Target, the small subunit of an NAD(P)H nitrite reductase from the Bacteroidota/Chlorobiota group: MKSLTIDGKLFVSVCSTDSLIPEKGKKIKFDDDIDMEVSIFKIDNEYFCVSNICPHKHQPVIYKGIVKDCTVTCPAHGWTYDLKTGENTNKHQGIKQLKKYEIFEKDGDIYIEKPKLEIPKWRQ

Starting binder, a nanobody (VHH): EVQLVESGGGLVQAGGSLGLSCSASGLTVSNSLMGWYRQAPGKQREFVARIYWGGNTYYADTVKGRFTISRDNAKNTVYLQMNSLKPEDTAVYYCSSLTSSGQYYWGQGTLVTVSS

This is the structural model for those sequences.
Amino acid sequence: MKSLTIDGKLFVSVCSTDSLIPEKGKKIKFDDDIDMEVSIFKIDNEYFCVSNICPHKHQPVIYKGIVKDCTVTCPAHGWTYDLKTGENTNKHQGIKQLKKYEIFEKDGDIYIEKPKLEIPKWRQ
Amino acid sequence: EVQLVESGGGLVQAGGSLGLSCSASGLTVSNSLMGWYRQAPGKQREFVARIYWGGNTYYADTVKGRFTISRDNAKNTVYLQMNSLKPEDTAVYYCSSLTSSGQYYWGQGTLVTVSS
Repeated sequence: MKSLTIDGKLFVSVCSTDSLIPEKGKKIKFDDDIDMEVSIFKIDNEYFCVSNICPHKHQPVIYKGIVKDCTVTCPAHGWTYDLKTGENTNKHQGIKQLKKYEIFEKDGDIYIEKPKLEIPKWRQ
Repeated sequence: EVQLVESGGGLVQAGGSLGLSCSASGLTVSNSLMGWYRQAPGKQREFVARIYWGGNTYYADTVKGRFTISRDNAKNTVYLQMNSLKPEDTAVYYCSSLTSSGQYYWGQGTLVTVSS
């Protein structure tokens, strides 16, 4: 697995650009920890990387979400998040955000900021 | 020899705009990770903006929506357009490059002063 460190952040190569289907999430796993799972989306030749864990009910299903206009709708309970900001698009639903990670393409490979294990507030 | 030369710094009033340029030689900007950093007196150097190999851009939270990084591959030059400037943006601004070999290069910096 190729890696690069940029400003103290570890980036890892996780797939080729050719393996991404436009507007369909690709799930990437790390060390079988579901809290470290991410979803990668390709939309209009831009790449987005977010946690695969829907913040509403802690469900690992964002990669299955419906994409529309750079948003993703979680299939579990229908909450919609902006892929550019991570913010919930419905202000009434709450303030919980979908965690974002940096992502870039280099030489046909997709690199993402490797998730770090953090203790979520709901576990504290 | 890799050389990064910043220009465009100066004195500007709060709310104003300023464009910085970074001319590169000895490397190709489209094949490098290019970025801008800044250092205010008495503070650590901090990230401002970067443009990745594939064109994705990222910004520090403190400058999002106000600053834009771009590149012109034909001129081998990277830009930082700074709008809605605040006194807190006062710093020496440095251009940076991470080459394919993993080596960082830095320019000499250009001073930006934002008066209230």

The target site comprised the strand residues Leu4, Ile6, Lys9, Phe11, Tyr47 and Ile103 through Lys106, together with the acidic loop residues Asp7 and Glu102. The nanobody, numbered sequentially like the target, approached it mainly through CDR2. All structures and binding changes were predicted computationally, and none was confirmed by measurement. Each mutant was built from and compared with the best design so far, termed the parent sequence.

## Mutant 1

Asn56 to Pro, in CDR2, was evaluated for binding, and the prediction was strongly unfavorable. Asn56 had hydrogen-bonded to the backbone of target Ile103, and the mutant could not be placed reliably. Proline cannot donate a hydrogen bond and may also have distorted the loop.

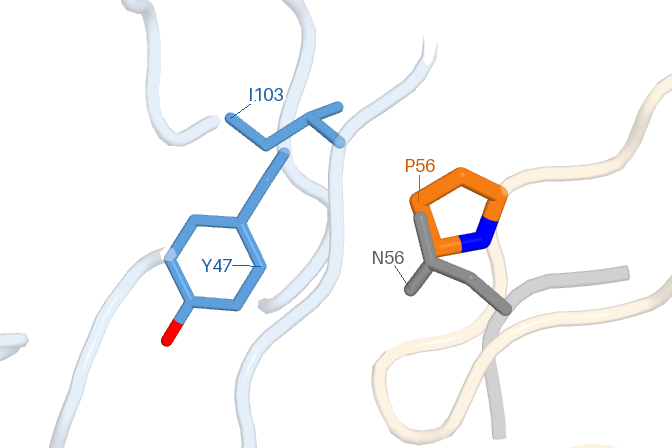
Binder Asn56 to Pro near target Tyr47 and Ile103, with the old side chain gray, the new one orange and target residues blue. Each close-up shows one of several predicted models, with close polar atoms joined by dashes; only those that persist from model to model count as bonds in the text.

## Mutant 2

For Arg50 to Ser (CDR2) with Tyr104 to Gln (CDR3), predicted binding was greatly weakened, and no credible pose emerged. Arg50 had formed salt bridges with target Asp7 and Glu102, whereas Tyr104 only grazed target Ile6 and Asp7. Losing the salt bridges was the likelier cause, although the mutations were not separated.

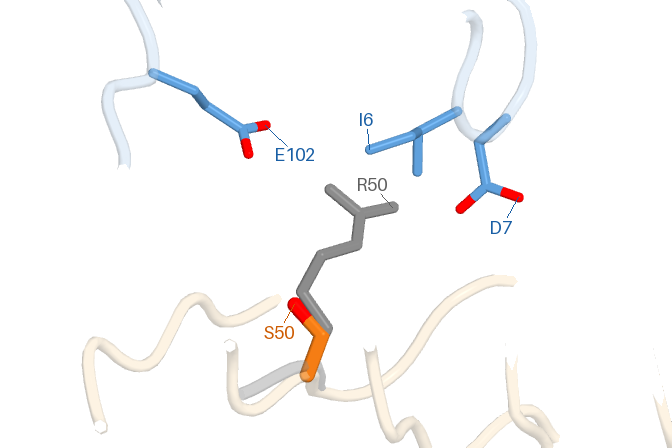
Binder Arg50 to Ser, overlaid on the parent pose, with target Ile6, Asp7 and Glu102.

## Mutant 3

Versus the parent sequence, Tyr52 to Phe (CDR2) with Tyr104 to Arg (CDR3) was predicted to bind better. Phe52 gave up the tyrosine's hydrogen bond to target Glu102 but packed against target Ile6 and Phe11 as well as Phe104, a nonpolar patch suited to a ring without a hydroxyl. Arg104 added a salt bridge to target Asp7, while binder Gly54 lost its backbone hydrogen bond to target Glu105. Either mutation could have supplied the gain, and both were carried forward.

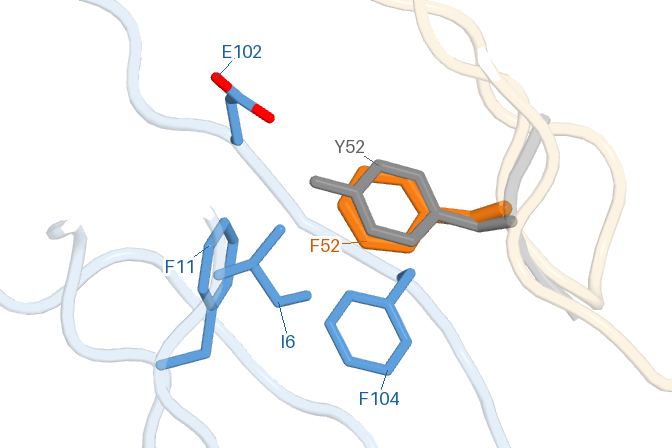
Binder Tyr52 to Phe among target Ile6, Phe11, Glu102 and Phe104.

## Mutant 4

Gly54 to Asn and Tyr58 to Arg, both in CDR2, were evaluated together, and the computed call was strongly unfavorable. Gly54 had lain just within reach of target Glu105, and Tyr58 had packed on target Glu102 and hydrogen-bonded to the Ile103 backbone. No reliable complex was obtained. The loop may have needed glycine's flexibility, but the contacts did not identify the cause.

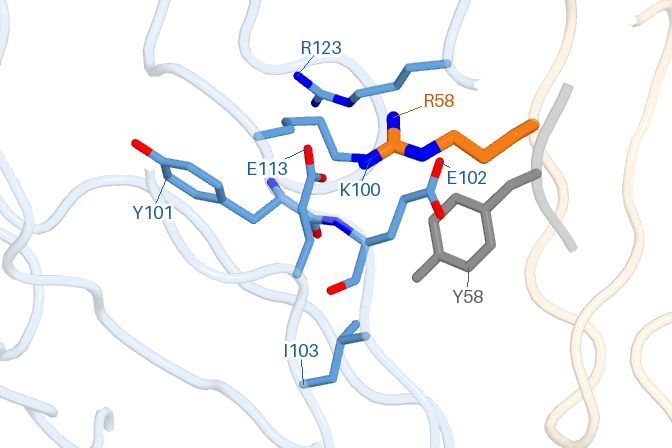
Binder Tyr58 to Arg with target residues including Tyr101, Glu102 and Ile103.

## Mutant 5

With Phe52 to Asn and Arg104 to Asp, predicted binding fell sharply, and the pose became uncertain. The first mutation removed the ring from target Ile6, Phe11 and Phe104. The second replaced the partner of target Asp7 with a like charge. Both were plausible causes.

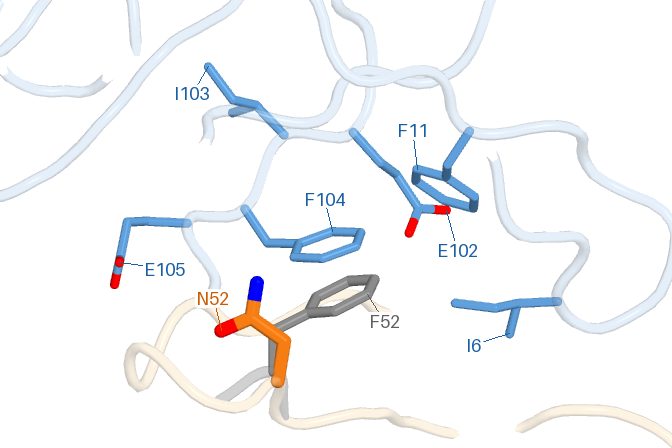
Binder Phe52 to Asn, overlaid on the parent pose, near target Ile6, Phe11 and Phe104.

## Mutant 6

Versus the parent sequence, Leu33 to Tyr in CDR1 was predicted to bind about equally well. Both side chains packed on target Ile6, suggesting that either could cover it. Binder Trp53 gained contacts with target Leu4 and Ile6 without evident benefit, and Leu33 was retained.

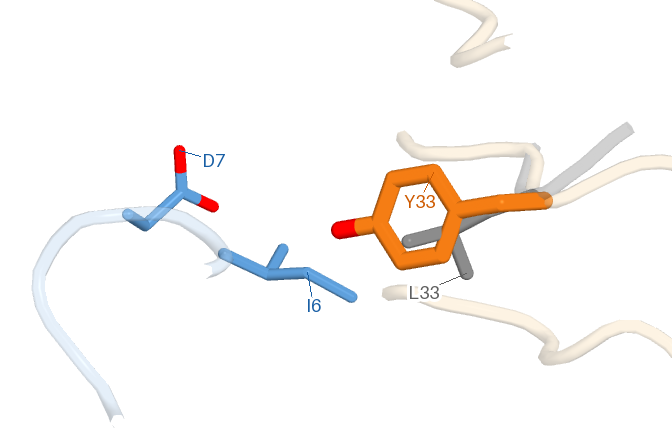
Binder Leu33 to Tyr beside target Ile6 and Asp7.

## Mutant 7

Phe52 to Ile was evaluated alone, and the prediction was strongly unfavorable. The packing against target Ile6, Phe11 and Phe104 gave way to an unreliable pose. Isoleucine is also hydrophobic, so the patch probably required the reach or flat face of the ring.

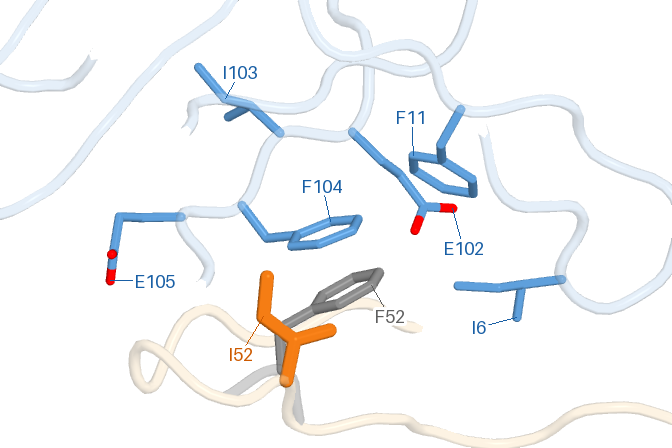
Binder Phe52 to Ile, overlaid on the parent pose, near target Ile6, Phe11 and Phe104.

## Mutant 8

For Tyr58 to Ser, predicted binding improved. Ser58 lost the tyrosine's hydrogen bond to the target Ile103 backbone but stayed against Glu102 and hydrogen-bonded to it, a role that suits a short hydroxyl side chain. Binder Trp53 gained packing on target Leu4 and binder Asn56 on target Tyr47, while Phe52 slipped off target Ile6. The smaller residue may have let CDR2 settle differently, and it was carried forward.

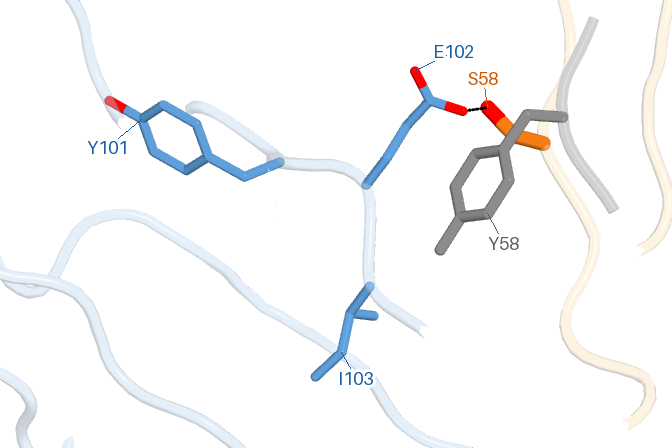
Binder Tyr58 to Ser beside target Tyr101, Glu102 and Ile103.

## Mutant 9

Versus the parent sequence, Arg50 to Leu was predicted to bind far worse, with no dependable pose. Leucine removed a positive charge close to target Lys9, but also the salt bridges to target Asp7 and Glu102. Pairing with those acids apparently outweighed any repulsion, consistent with mutant 2.

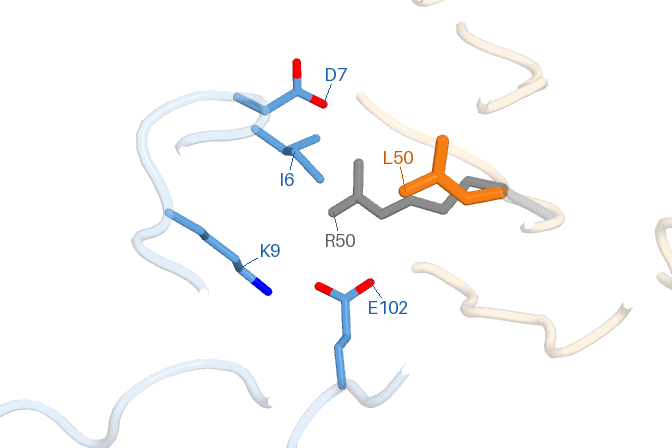
Binder Arg50 to Leu, overlaid on the parent pose, with target Ile6, Asp7, Lys9 and Glu102.

## Mutant 10

Phe52 to Tyr and Ser58 to Tyr were evaluated together, and the computed call was strongly unfavorable. Tyr52 hydrogen-bonded to target Glu102 and still packed on it and on Phe104, but lost Phe11. Tyr58 packed on Glu102 without serine's hydrogen bond. Undoing mutant 8 presumably explained part of the decline, and poorer nonpolar packing at position 52 may have added to it.

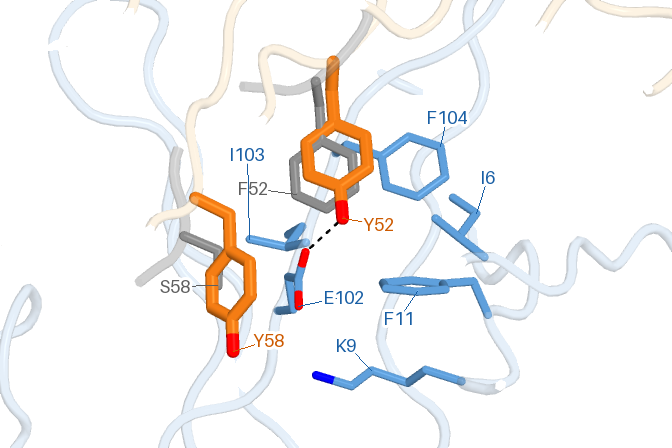
Binder Phe52 to Tyr and Ser58 to Tyr near target Phe11, Glu102, Ile103 and Phe104.

## Mutant 11

For Ser100 to Asn in CDR3, predicted binding was essentially unchanged. Both small polar residues made only marginal contact with target Lys106, so the side chain probably contributed little. Ser100 was retained.

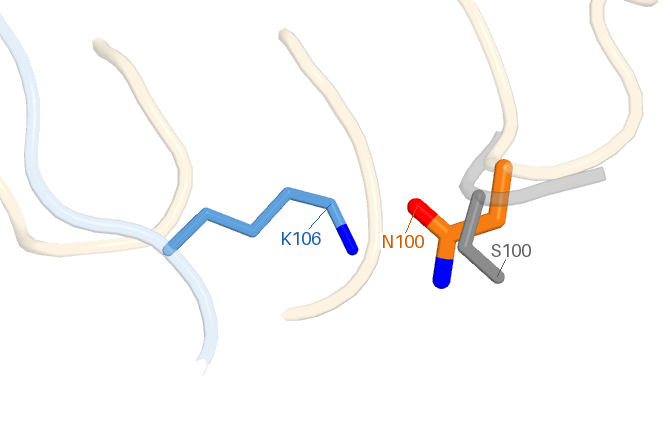
Binder Ser100 to Asn near target Lys106.

## Mutant 12

Versus the parent sequence, Trp53 to Met (CDR2) with Leu98 to Ile (CDR3) was predicted to bind far worse and could not be positioned with confidence. Trp53 had spanned target Leu4, Phe104 and Lys106, and Leu98 had packed on target Ile6. Methionine seemed unlikely to replace so broad a ring, although its effect was not isolated.

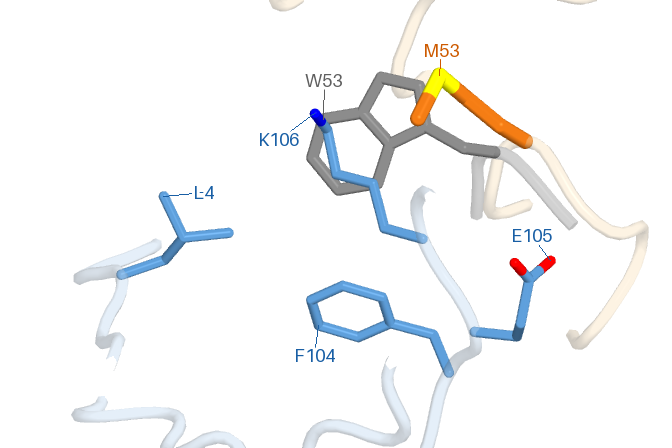
Binder Trp53 to Met, overlaid on the parent pose, with target Leu4, Phe104, Glu105 and Lys106.

## Mutant 13

Arg104 to Gly was evaluated next, and the prediction was unfavorable. The salt bridge to target Asp7 disappeared, and glycine made no lasting contact, although binder Trp53 gained packing on target Ile6. The charge pair therefore appeared useful, but less critical than those of binder Arg50.

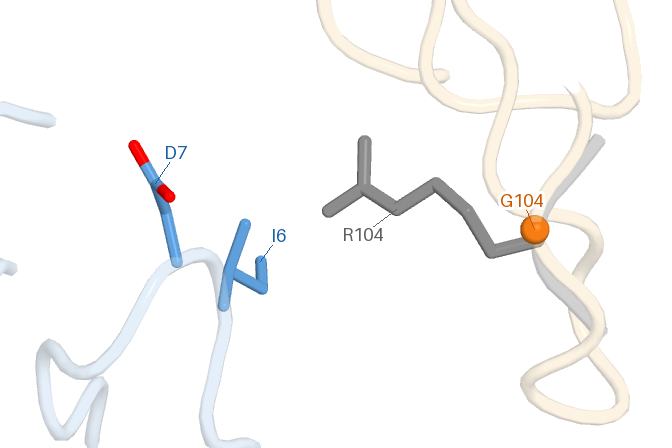
Binder Arg104 to Gly near target Ile6 and Asp7.

## Mutant 14

With Phe52 to Met, predicted binding was greatly weakened. Phe52 had packed on target Phe11, Glu102 and Phe104, whereas the mutant had no trustworthy pose. Methionine is longer and more flexible than isoleucine yet did not substitute either, which pointed to a need for the aromatic ring.

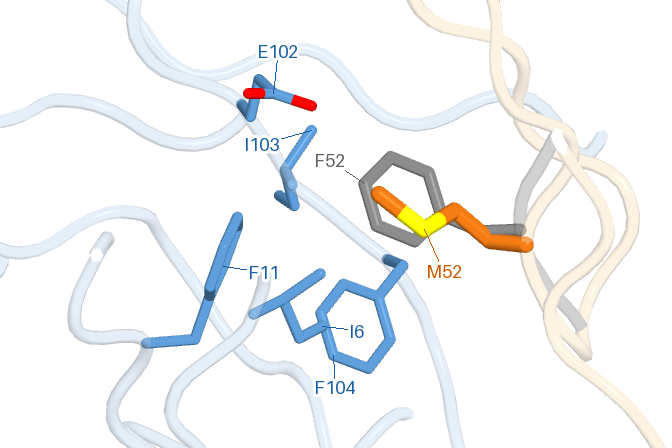
Binder Phe52 to Met near target Ile6, Phe11, Glu102 and Phe104.

## Mutant 15

Versus the parent sequence, Leu33 to Tyr with Leu98 to Ile was predicted to bind better. Tyr33 kept the packing on target Ile6, while Ile98 largely withdrew from it. Binder Phe52 and Trp53 both gained contact with Ile6, the binder Ser100 backbone hydrogen-bonded to target Lys106, and binder Asn56 lost its packing on target Tyr47.

Tyr33 alone had been neutral in an earlier parent sequence, so the gain may have reflected joint repacking around Ile6. Tolerance of Ile98 here also implicated the loss of Trp53 in mutant 12. Both mutations were carried forward.

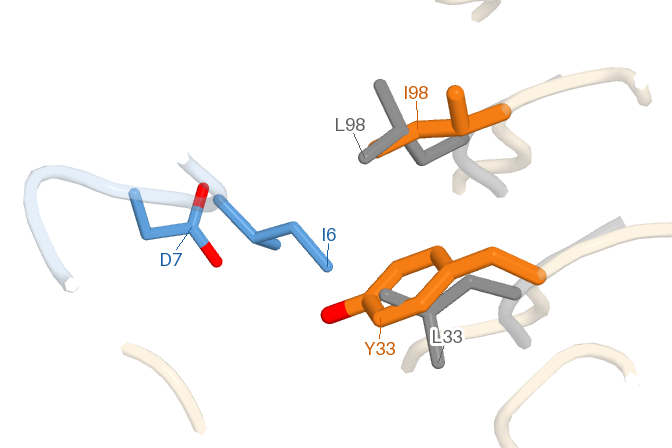
Binder Leu33 to Tyr and Leu98 to Ile near target Ile6 and Asp7.

## Mutant 16

Tyr33 to Glu was evaluated, and the computed call was strongly unfavorable, with no reliable placement. Unlike leucine and tyrosine, glutamate offered target Ile6 a charged neighbor, and it may also have been repelled by target Asp7.

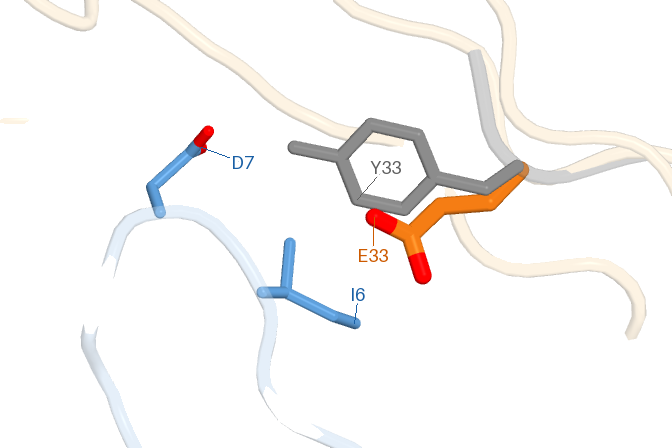
Binder Tyr33 to Glu, overlaid on the parent pose, with target Ile6 and Asp7.

## Overall best design

Mutant 15 was the best design, with the sequence: EVQLVESGGGLVQAGGSLGLSCSASGLTVSNSYMGWYRQAPGKQREFVARIFWGGNTSYADTVKGRFTISRDNAKNTVYLQMNSLKPEDTAVYYCSSITSSGQRYWGQGTLVTVSS

It carried Leu33 to Tyr, Tyr52 to Phe, Tyr58 to Ser, Leu98 to Ile and Tyr104 to Arg. It was predicted to bind far better than the starting nanobody, although confidence in the modelled interface was only moderate.

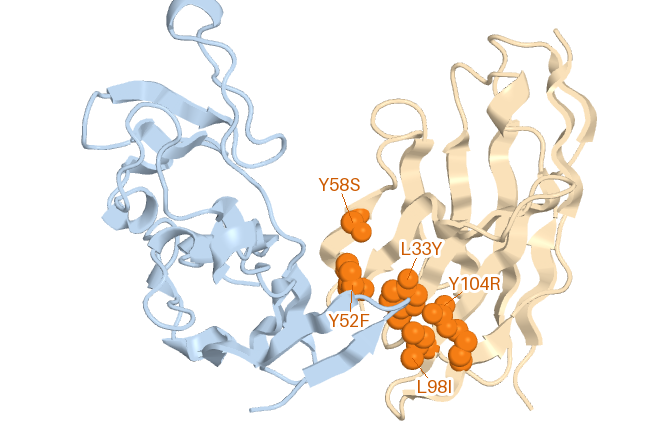
The final complex, with the target pale blue, the binder pale orange and side chains that differ from the start shown as orange spheres.

The predictions favored a binder that covered the target's nonpolar patch with rings: Phe52 against target Ile6, Phe11 and Phe104, and Trp53 against target Leu4, Ile6, Phe104 and Lys106. Position 33 accepted leucine or tyrosine against Ile6, with tyrosine preferred in combination with Ile98.

At the acidic residues, they favored Arg50 bridging target Asp7 and Glu102, Arg104 as a second partner for Asp7, and a small Ser58 hydrogen-bonding to Glu102. Framework Tyr37, never varied, also hydrogen-bonded to Asp7. In the final model, binder Gly54 and Asn56 held the target backbone at Glu105 and at Tyr47 and Ile103, respectively, while position 100 bonded through its backbone and had tolerated serine or asparagine.

The predictions argued against removing either arginine, placing acidic residues near target Ile6 and Asp7, introducing proline at position 56 or returning to tyrosine at position 58. They also disfavored nonaromatic side chains at position 52 and, less certainly, at position 53.